Fitting a helical minibinder to a DUF4440 protein

This site on a DUF4440 domain-containing protein from Pseudomonadota poses a problem of mixed chemistry. A helix presents leucine and alanines among charged side chains, while nearby strands and loops add acidic groups. A binder has to cover the nonpolar surface while finding partners for the polar groups it takes out of water.

Target sequence: MQTANAATPQEEASAFFLKFAAAQNAHDIAAVRALLWDSPDFLWVTRGVQIRGAKAALDNFSSYYSGTWQLEPEMDKLSVRALTADTMQILVPVVFTRGNPGQTPQKAKFLISQTLIRAADGWHVATILPVADTQLK

Starting minibinder, 92 residues: MPDYTPEEVEAARERARELLEMKARGELPDPDDAFEVARILAQHPEGWRALYALASIYMSSEFRGRYPKATRLFDGLIETREEALRRFEAAQ

A model of the two together, with the target as the first chain:
Amino acid sequence: MQTANAATPQEEASAFFLKFAAAQNAHDIAAVRALLWDSPDFLWVTRGVQIRGAKAALDNFSSYYSGTWQLEPEMDKLSVRALTADTMQILVPVVFTRGNPGQTPQKAKFLISQTLIRAADGWHVATILPVADTQLK
Amino acid sequence: MPDYTPEEVEAARERARELLEMKARGELPDPDDAFEVARILAQHPEGWRALYALASIYMSSEFRGRYPKATRLFDGLIETREEALRRFEAAQ
């Protein structure tokens, strides 16, 4: 048996976030849906608004796809805390390019926190919490 | 098993750090150089951290726009690594 290293929390978190960012950059709602924890307890807080449940989150992402919505994660700065065998927390700086249709997109950098929950079919994001704008440090 | 010695893998890790410093300075690294480093790291069990850190380069909109062919090769490398991890987990 080839004994490539068993996946570490850091490797699993990195693979998950790359997949999440790629799905977002492709504006691929089905791929994003597969990565969200399918629970009414899913939470995304953005601009002070609480988006609860995977359906509401998908509706919100889908509305962003009508304009510019692109993520450039700084993967070399991704950190992870394995809280339990089935729960881990990611912290990663991400440069977002965002804009409504017909408007010049703007770049902004956020420190993104995600909590991941393991299911039988892999990891899913249960919370998405932007942390303080790192541009003000 | 990997085709590379531990010394070659460590050199690739050092090179990956240099490429990330280029990006931090606003420079785009040579896509062939970045891909070769990534290929070495993807084949070695202990190269994964550096491999995923290099994604900071190939996920940037500037790199993907300028080097679309190289971007597809990077995406394939990551997909292959992900597939291997999935098969390993299924066998456990």
């Amino acid at each position: 048996m080839q004994t490539a290293n068993a996946a570490t929390p850091q490797e699993e978190a990195s693979a998950f976030f790359l997949k999440f960012a790629a799905a977002q950059n492709a504006h691929d709602i089905a791929a994003v849906r597969a990565l969200l924890w399918d629970s009414p307890d899913f939470l995304w807080v953005t601009r002070g608004v609480q988006i609860r449940g995977a359906k509401a989150a998908l509706d919100n992402f889908s509305s962003y796809y009508s304009g510019t919505w692109q993520l450039e994660p700084e993967m070399d700065k991704l950190s992870v805390r394995a809280l339990t065998a089935d729960t881990m927390q990611i912290l990663v700086p991400v440069v977002f390019t965002r804009g409504n249709p017909g408007q010049t997109p703007q770049k902004a950098k956020f420190l993104i926190s995600q909590t991941l929950i393991r299911a039988a079919d892999g990891w899913h994001v249960a919370t998405i919490l932007p942390v303080a704008d790192t541009q003000l440090k | 098993m990997p085709d590379y010695t531990p010394e070659e893998v460590e050199a690739a890790r050092e090179r990956a750090r240099e490429l990330l410093e280029m990006k931090a300075r606003g420079e785009l690294p040579d896509p062939d150089d970045a891909f070769e480093v990534a290929r070495i790291l993807a084949q070695h069990p202990e190269g994964w951290r550096a491999l995923y850190a290099l994604a900071s380069i190939y996920m940037s909109s500037e790199f993907r726009g300028r080097y679309p062919k190289a971007t597809r090769l990077f995406d394939g490398l990551i997909e292959t690594r992900e597939e291997a991890l999935r098969r390993f987990e299924a066998a456990q």

All structures and binding outcomes here are predictions, with no affinity measurements behind them.

Target residues are always labelled as such, and all others belong to the binder. At the start, binder helix 3 supplies most of the interface. Its Tyr52, Ala55 and Met59 join Ile78 of helix 5 around target Leu18. Ser56 hydrogen bonds to the target loop at Met75 and Asp76, and Arg81 forms a salt bridge with target Glu11. Each trial is made on, and compared with, the best design so far, called the baseline.

Trial 1 combines Trp48Lys in helix 3 with Ser60His in the following loop, and predicted binding is reduced. In the baseline, Trp48 lies against target Thr8, Gln10 and Glu11, while Ser60 only grazes target Glu72. The variant cannot be placed reliably on the target. Losing the broad aromatic surface may matter, but neither mutation is tested alone.

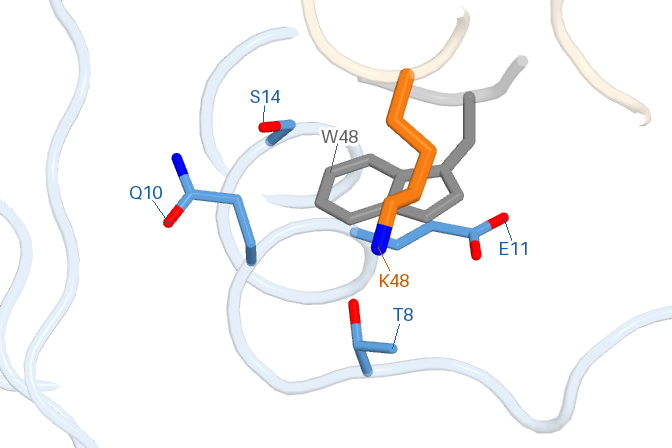
Trp48Lys overlaid on the baseline pose, with the old side chain gray, the new one orange, and target Thr8, Gln10, Glu11 and Ser14 blue. Each close-up shows one of several predicted models, with close polar atoms joined by dashes; the description keeps to bonds found in a majority of the models.

Trial 2, Tyr58Asn in helix 3 with Glu82Asp in helix 5, reduces predicted binding. Neither original residue has a steady target contact, yet the variant's position becomes uncertain. Asparagine and aspartate are both poor helix formers, so the cost may lie within the binder.

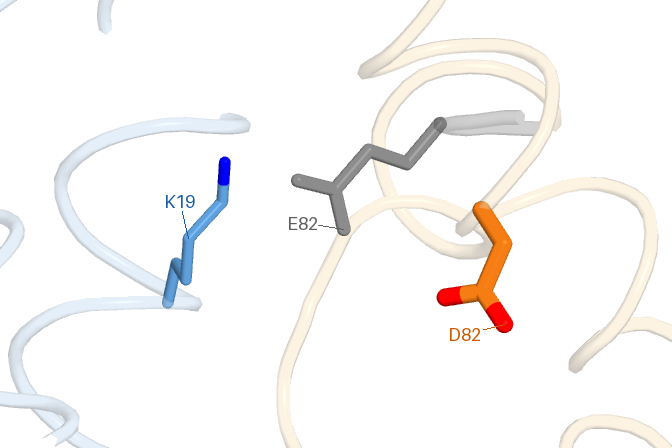
Glu82Asp overlaid on the baseline pose, near target Lys19.

Trial 3 makes Ala55Arg in helix 3, and predicted binding is reduced. The alanine methyl rests against target Leu18 and Met75, and with arginine no dependable complex emerges. A long, charged side chain probably fits badly in this close, nonpolar space.

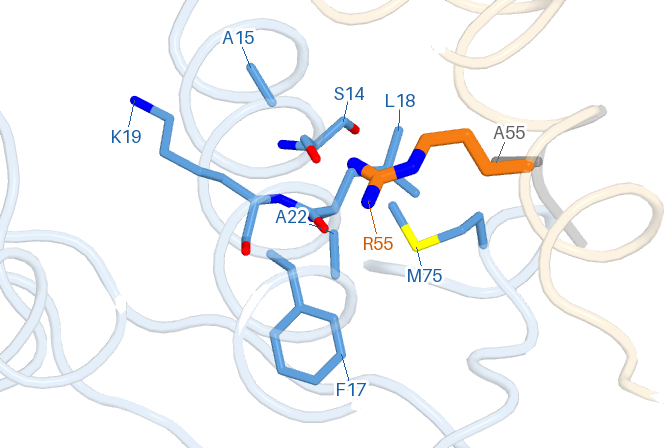
Ala55Arg overlaid on the baseline pose, with target residues including Leu18 and Met75.

With Ala55Gly in trial 4, predicted binding is improved. Glycine only brushes target Leu18, Pro73 and Met75, but the binder shifts, bringing Phe74 against target Leu18 and Phe88 against target Ala4. Glycine usually destabilizes a helix, but here removing the methyl seems to let the surfaces settle together better. Gly55 enters the baseline.

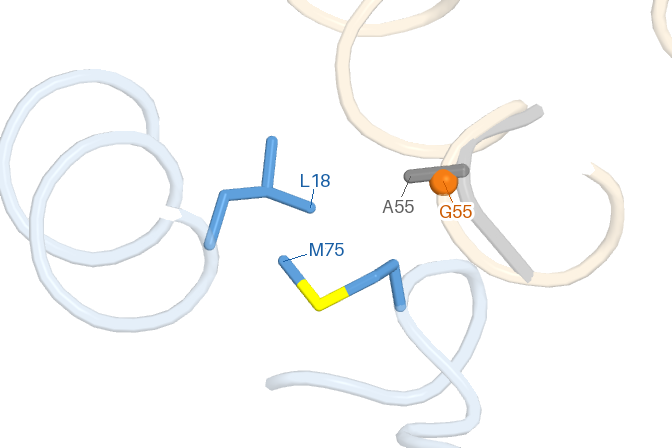
Ala55Gly beside target Leu18 and Met75.

Trial 5, Glu82Arg in helix 5, leaves predicted binding essentially unchanged. Glu82 forms a salt bridge with target Lys19 in this baseline, whereas arginine lies against target Ala15 and Lys19, bringing like charges together. Elsewhere, Arg81 gains a salt bridge to target Glu11, while Ser61 loses its packing with target Glu72 and Phe88 with target Ala4. The gains and losses may cancel, and Glu82 stays.

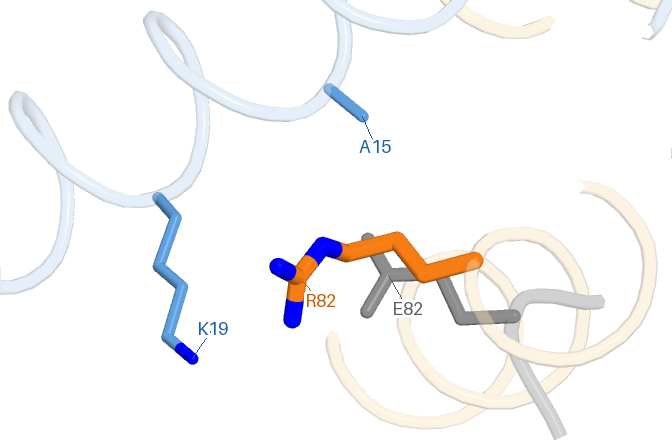
Glu82Arg beside target Ala15 and Lys19.

Trial 6 pairs Ser61Arg in helix 4 with Glu89Arg in helix 5, and predicted binding is improved. Arg61 gives up serine's side-chain hydrogen bond to target Glu72, keeps the backbone bond and packing there, and also reaches target Gln70. Position 89, previously without a steady partner, now forms a salt bridge with target Glu12, while Phe74 leaves target Leu18. Positive charge plausibly suits these acidic surroundings, though the two contributions cannot be separated. Both arginines are carried forward.

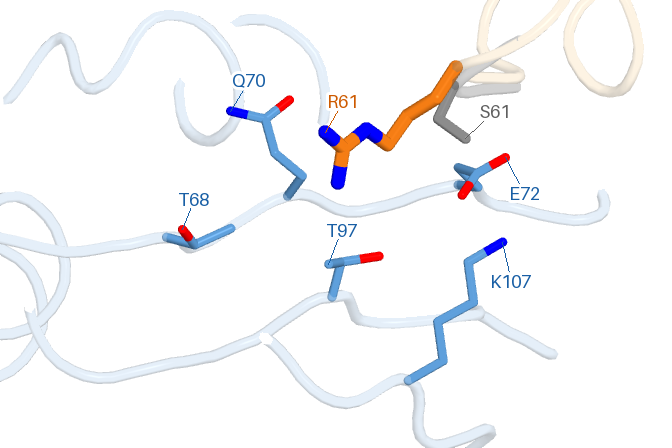
Ser61Arg with target residues including Gln70, Glu72 and Thr97.

In trial 7, Arg49Ala in helix 3 and Arg61Pro in helix 4 together greatly reduce predicted binding. Arg49 rests on target Gln10, whereas alanine merely skims target Glu11. Proline still touches target Glu72 but loses target Gln70 and, having no amide hydrogen, the backbone hydrogen bond. Trp48 also parts from target Asn5, and a new salt bridge from Lys23 to target Glu72 evidently fails to compensate. Either mutation could be responsible.

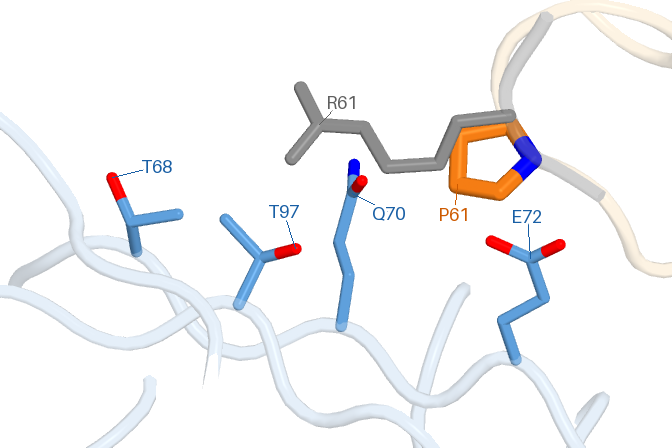
Arg61Pro with target Thr68, Gln70, Glu72 and Thr97.

Trial 8 introduces Phe88Leu in helix 5, and predicted binding is reduced. Leucine sits against target Asn5, which phenylalanine hardly reaches in this baseline, and Glu82 gains a salt bridge to target Lys19. These apparent gains do not explain the result.

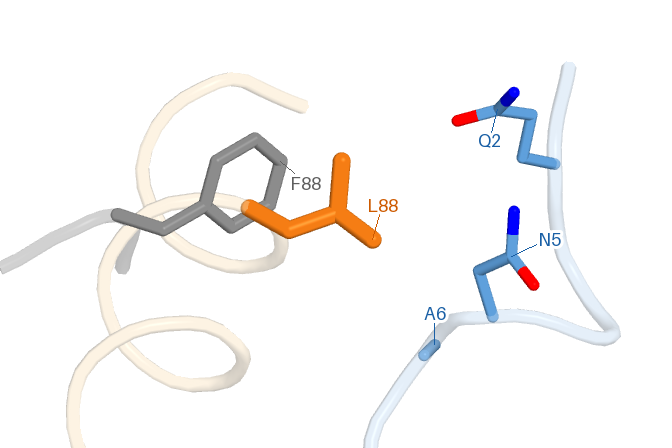
Phe88Leu beside target Gln2, Asn5 and Ala6.

With Val37Ala in helix 2, trial 9 shows greatly reduced predicted binding. Val37 has no lasting contact with the target, yet the variant has no reliable bound arrangement. The branched side chain may support the packing of the binder's own helices.

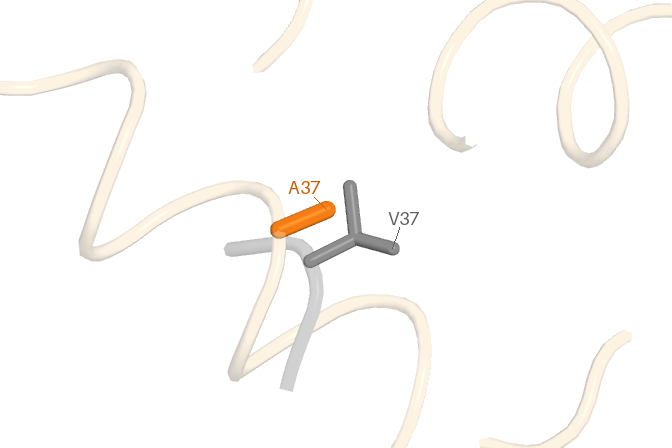
Val37Ala overlaid on the baseline pose, with no target residue near enough to draw.

Trial 10, Trp48Tyr in helix 3, improves predicted binding. Tryptophan lies against target Asn5 and Glu11, while the smaller tyrosine makes only glancing contact with target Gln2, Thr3 and Glu11. However, Arg81 gains a hydrogen bond to the backbone of target Asn5, and Glu82 a salt bridge with target Lys19. The smaller ring may let helix 5 engage more fully. Tyr48 joins the baseline.

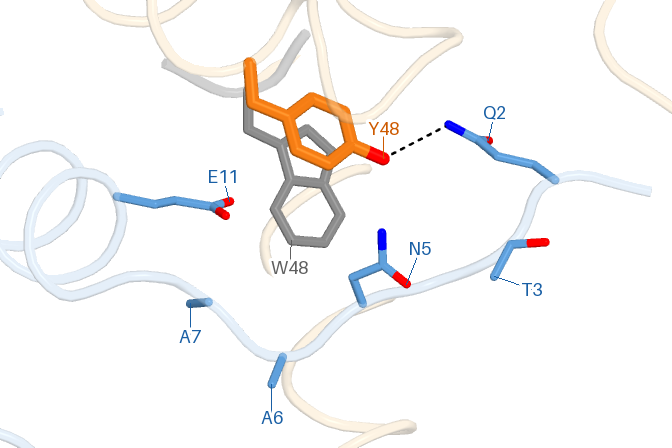
Trp48Tyr with target residues including Gln2, Thr3, Asn5 and Glu11.

Trial 11 repeats Val37Ala on this baseline, and predicted binding is again greatly reduced. As before, the valine has no steady target partner and the variant cannot be placed with confidence, which is consistent with a structural role.

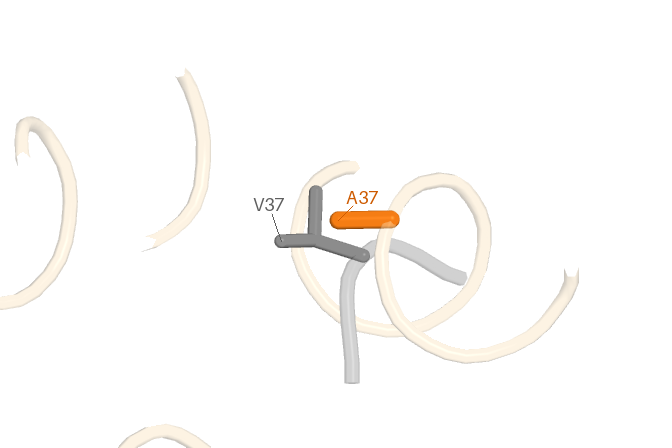
Val37Ala overlaid on the updated baseline pose, with no target residue in drawing range.

Trial 12 makes Glu46Asp in helix 3, and predicted binding is sharply reduced. Neither acid contacts the target steadily, but Tyr52 loses a hydrogen bond to target Glu11, and Arg81 its bond to the backbone of target Asn5. Aspartate's weaker helix preference may disturb the interface indirectly.

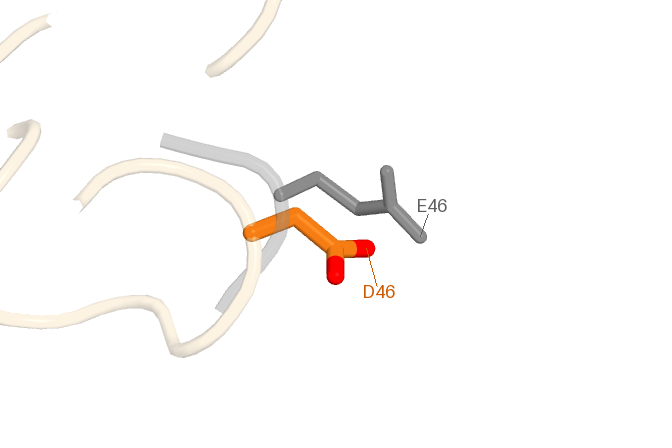
Glu46Asp, with no target residue close enough to show.

In trial 13, Met22Glu in helix 1 greatly reduces predicted binding. Position 22 has no steady target contact before or after, yet the bond from Tyr52 to target Glu11 disappears. A charge in place of a nonpolar side chain could unsettle the fold, but the contacts leave the cause open.

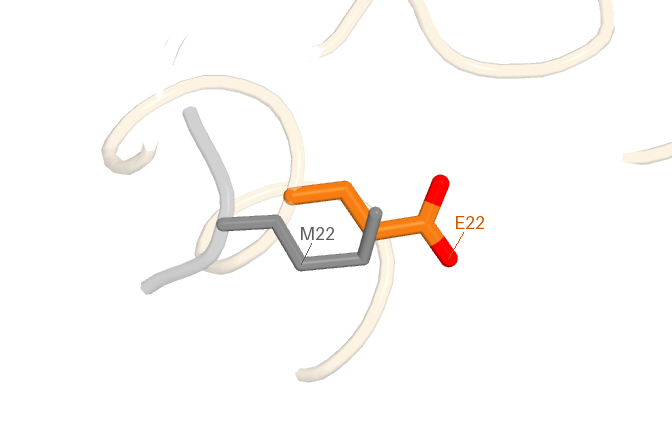
Met22Glu, with no target residue near enough to draw.

Trial 14 tests Gly55Met in helix 3, and predicted binding is greatly reduced. Glycine lightly touches target Leu18, Pro73 and Met75, while methionine yields no trustworthy complex. Since nonpolar methionine and charged arginine both fare poorly, and glycine outperforms alanine, size is the likely constraint.

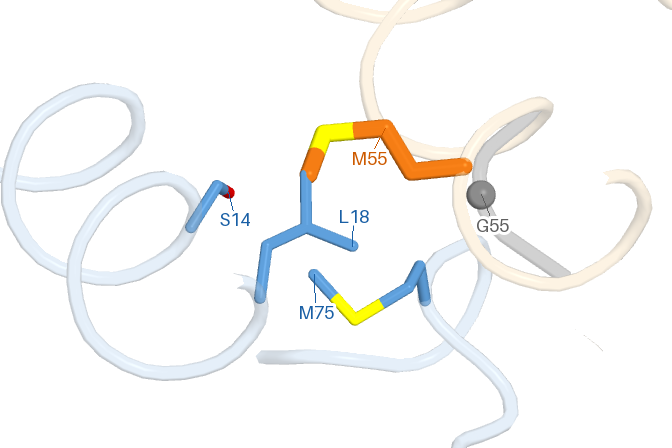
Gly55Met overlaid on the baseline pose, with target Ser14, Leu18 and Met75.

With Phe88Met in trial 15, predicted binding is strongly reduced. The ring on helix 5 now covers target Ala4, Asn5 and Ala6, and methionine loses the last of these. The hydrogen bonds from Tyr52 to target Glu11 and from Arg81 to target Asn5 also go. Taken with the leucine result, this suggests that a flat, rigid ring suits the position better than an aliphatic chain.

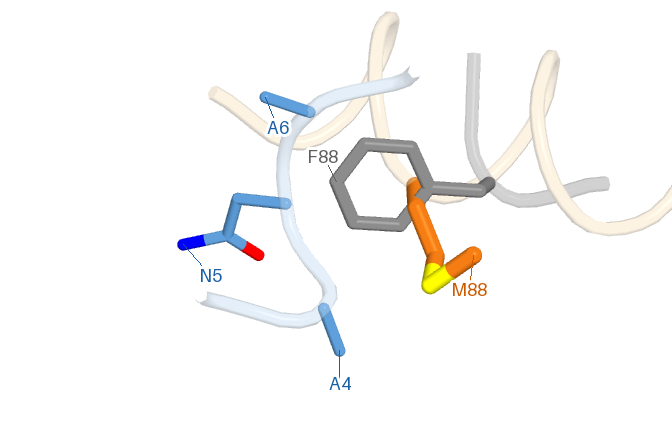
Phe88Met beside target Ala4, Asn5 and Ala6.

Trial 16, Ala53Tyr in helix 3, greatly reduces predicted binding. Tyrosine keeps alanine's contact with target Asp76 and adds target Met75, but Ser56 loses its packing against target Glu74 and Tyr52 its bond to target Glu11. The added bulk probably displaces its neighbours.

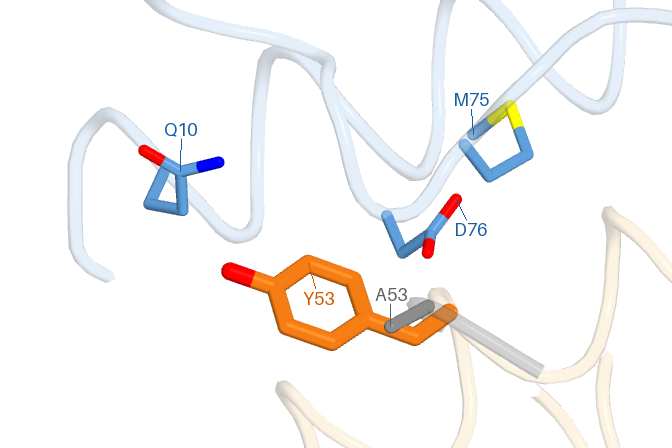
Ala53Tyr with target Gln10, Met75 and Asp76.

The best design overall is that of trial 10, carrying Trp48Tyr, Ala55Gly, Ser61Arg and Glu89Arg. Its predicted binding is greatly improved over the start, and its interface is modelled with confidence.

Final sequence: MPDYTPEEVEAARERARELLEMKARGELPDPDDAFEVARILAQHPEGYRALYALGSIYMSREFRGRYPKATRLFDGLIETREEALRRFRAAQ

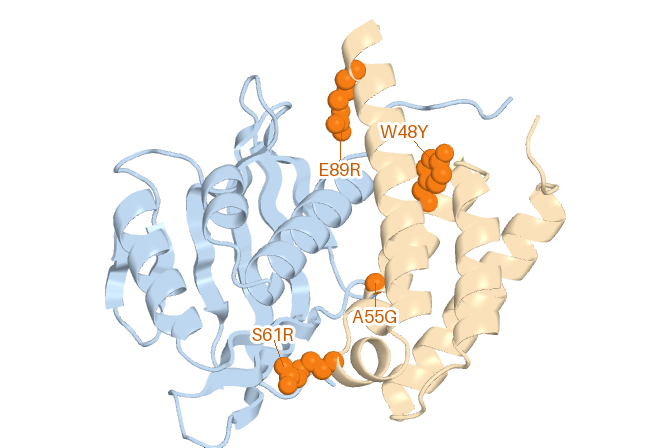
The final complex, with the target pale blue, the binder pale orange, and side chains that differ from the start as orange spheres.

For this target, the predictions favor a nonpolar centre in which Tyr52, Met59 and Ile78 surround target Leu18, with glycine at 55 and alanine at 53 apparently allowing a close approach. Hydroxyl groups anchor it on either side, Tyr52 to target Glu11 and Ser56 to the target loop at Met75 and Asp76. Along helix 5, Arg81, Glu82 and Arg89 meet opposite charges at target Glu11, Lys19 and Glu12, although Arg89 also lies near the positive target Arg118. The preferred rim has tyrosine at 48, phenylalanine at 88, and arginine at 61 with its backbone free to bond to target Glu72, bearing in mind that Arg61 and Arg89 are introduced only as a pair. The predictions argue against bulk at 53 or 55, against an aliphatic chain at 88, and against assuming that Met22, Val37 and Glu46 can be changed freely because they lack steady contact with the target.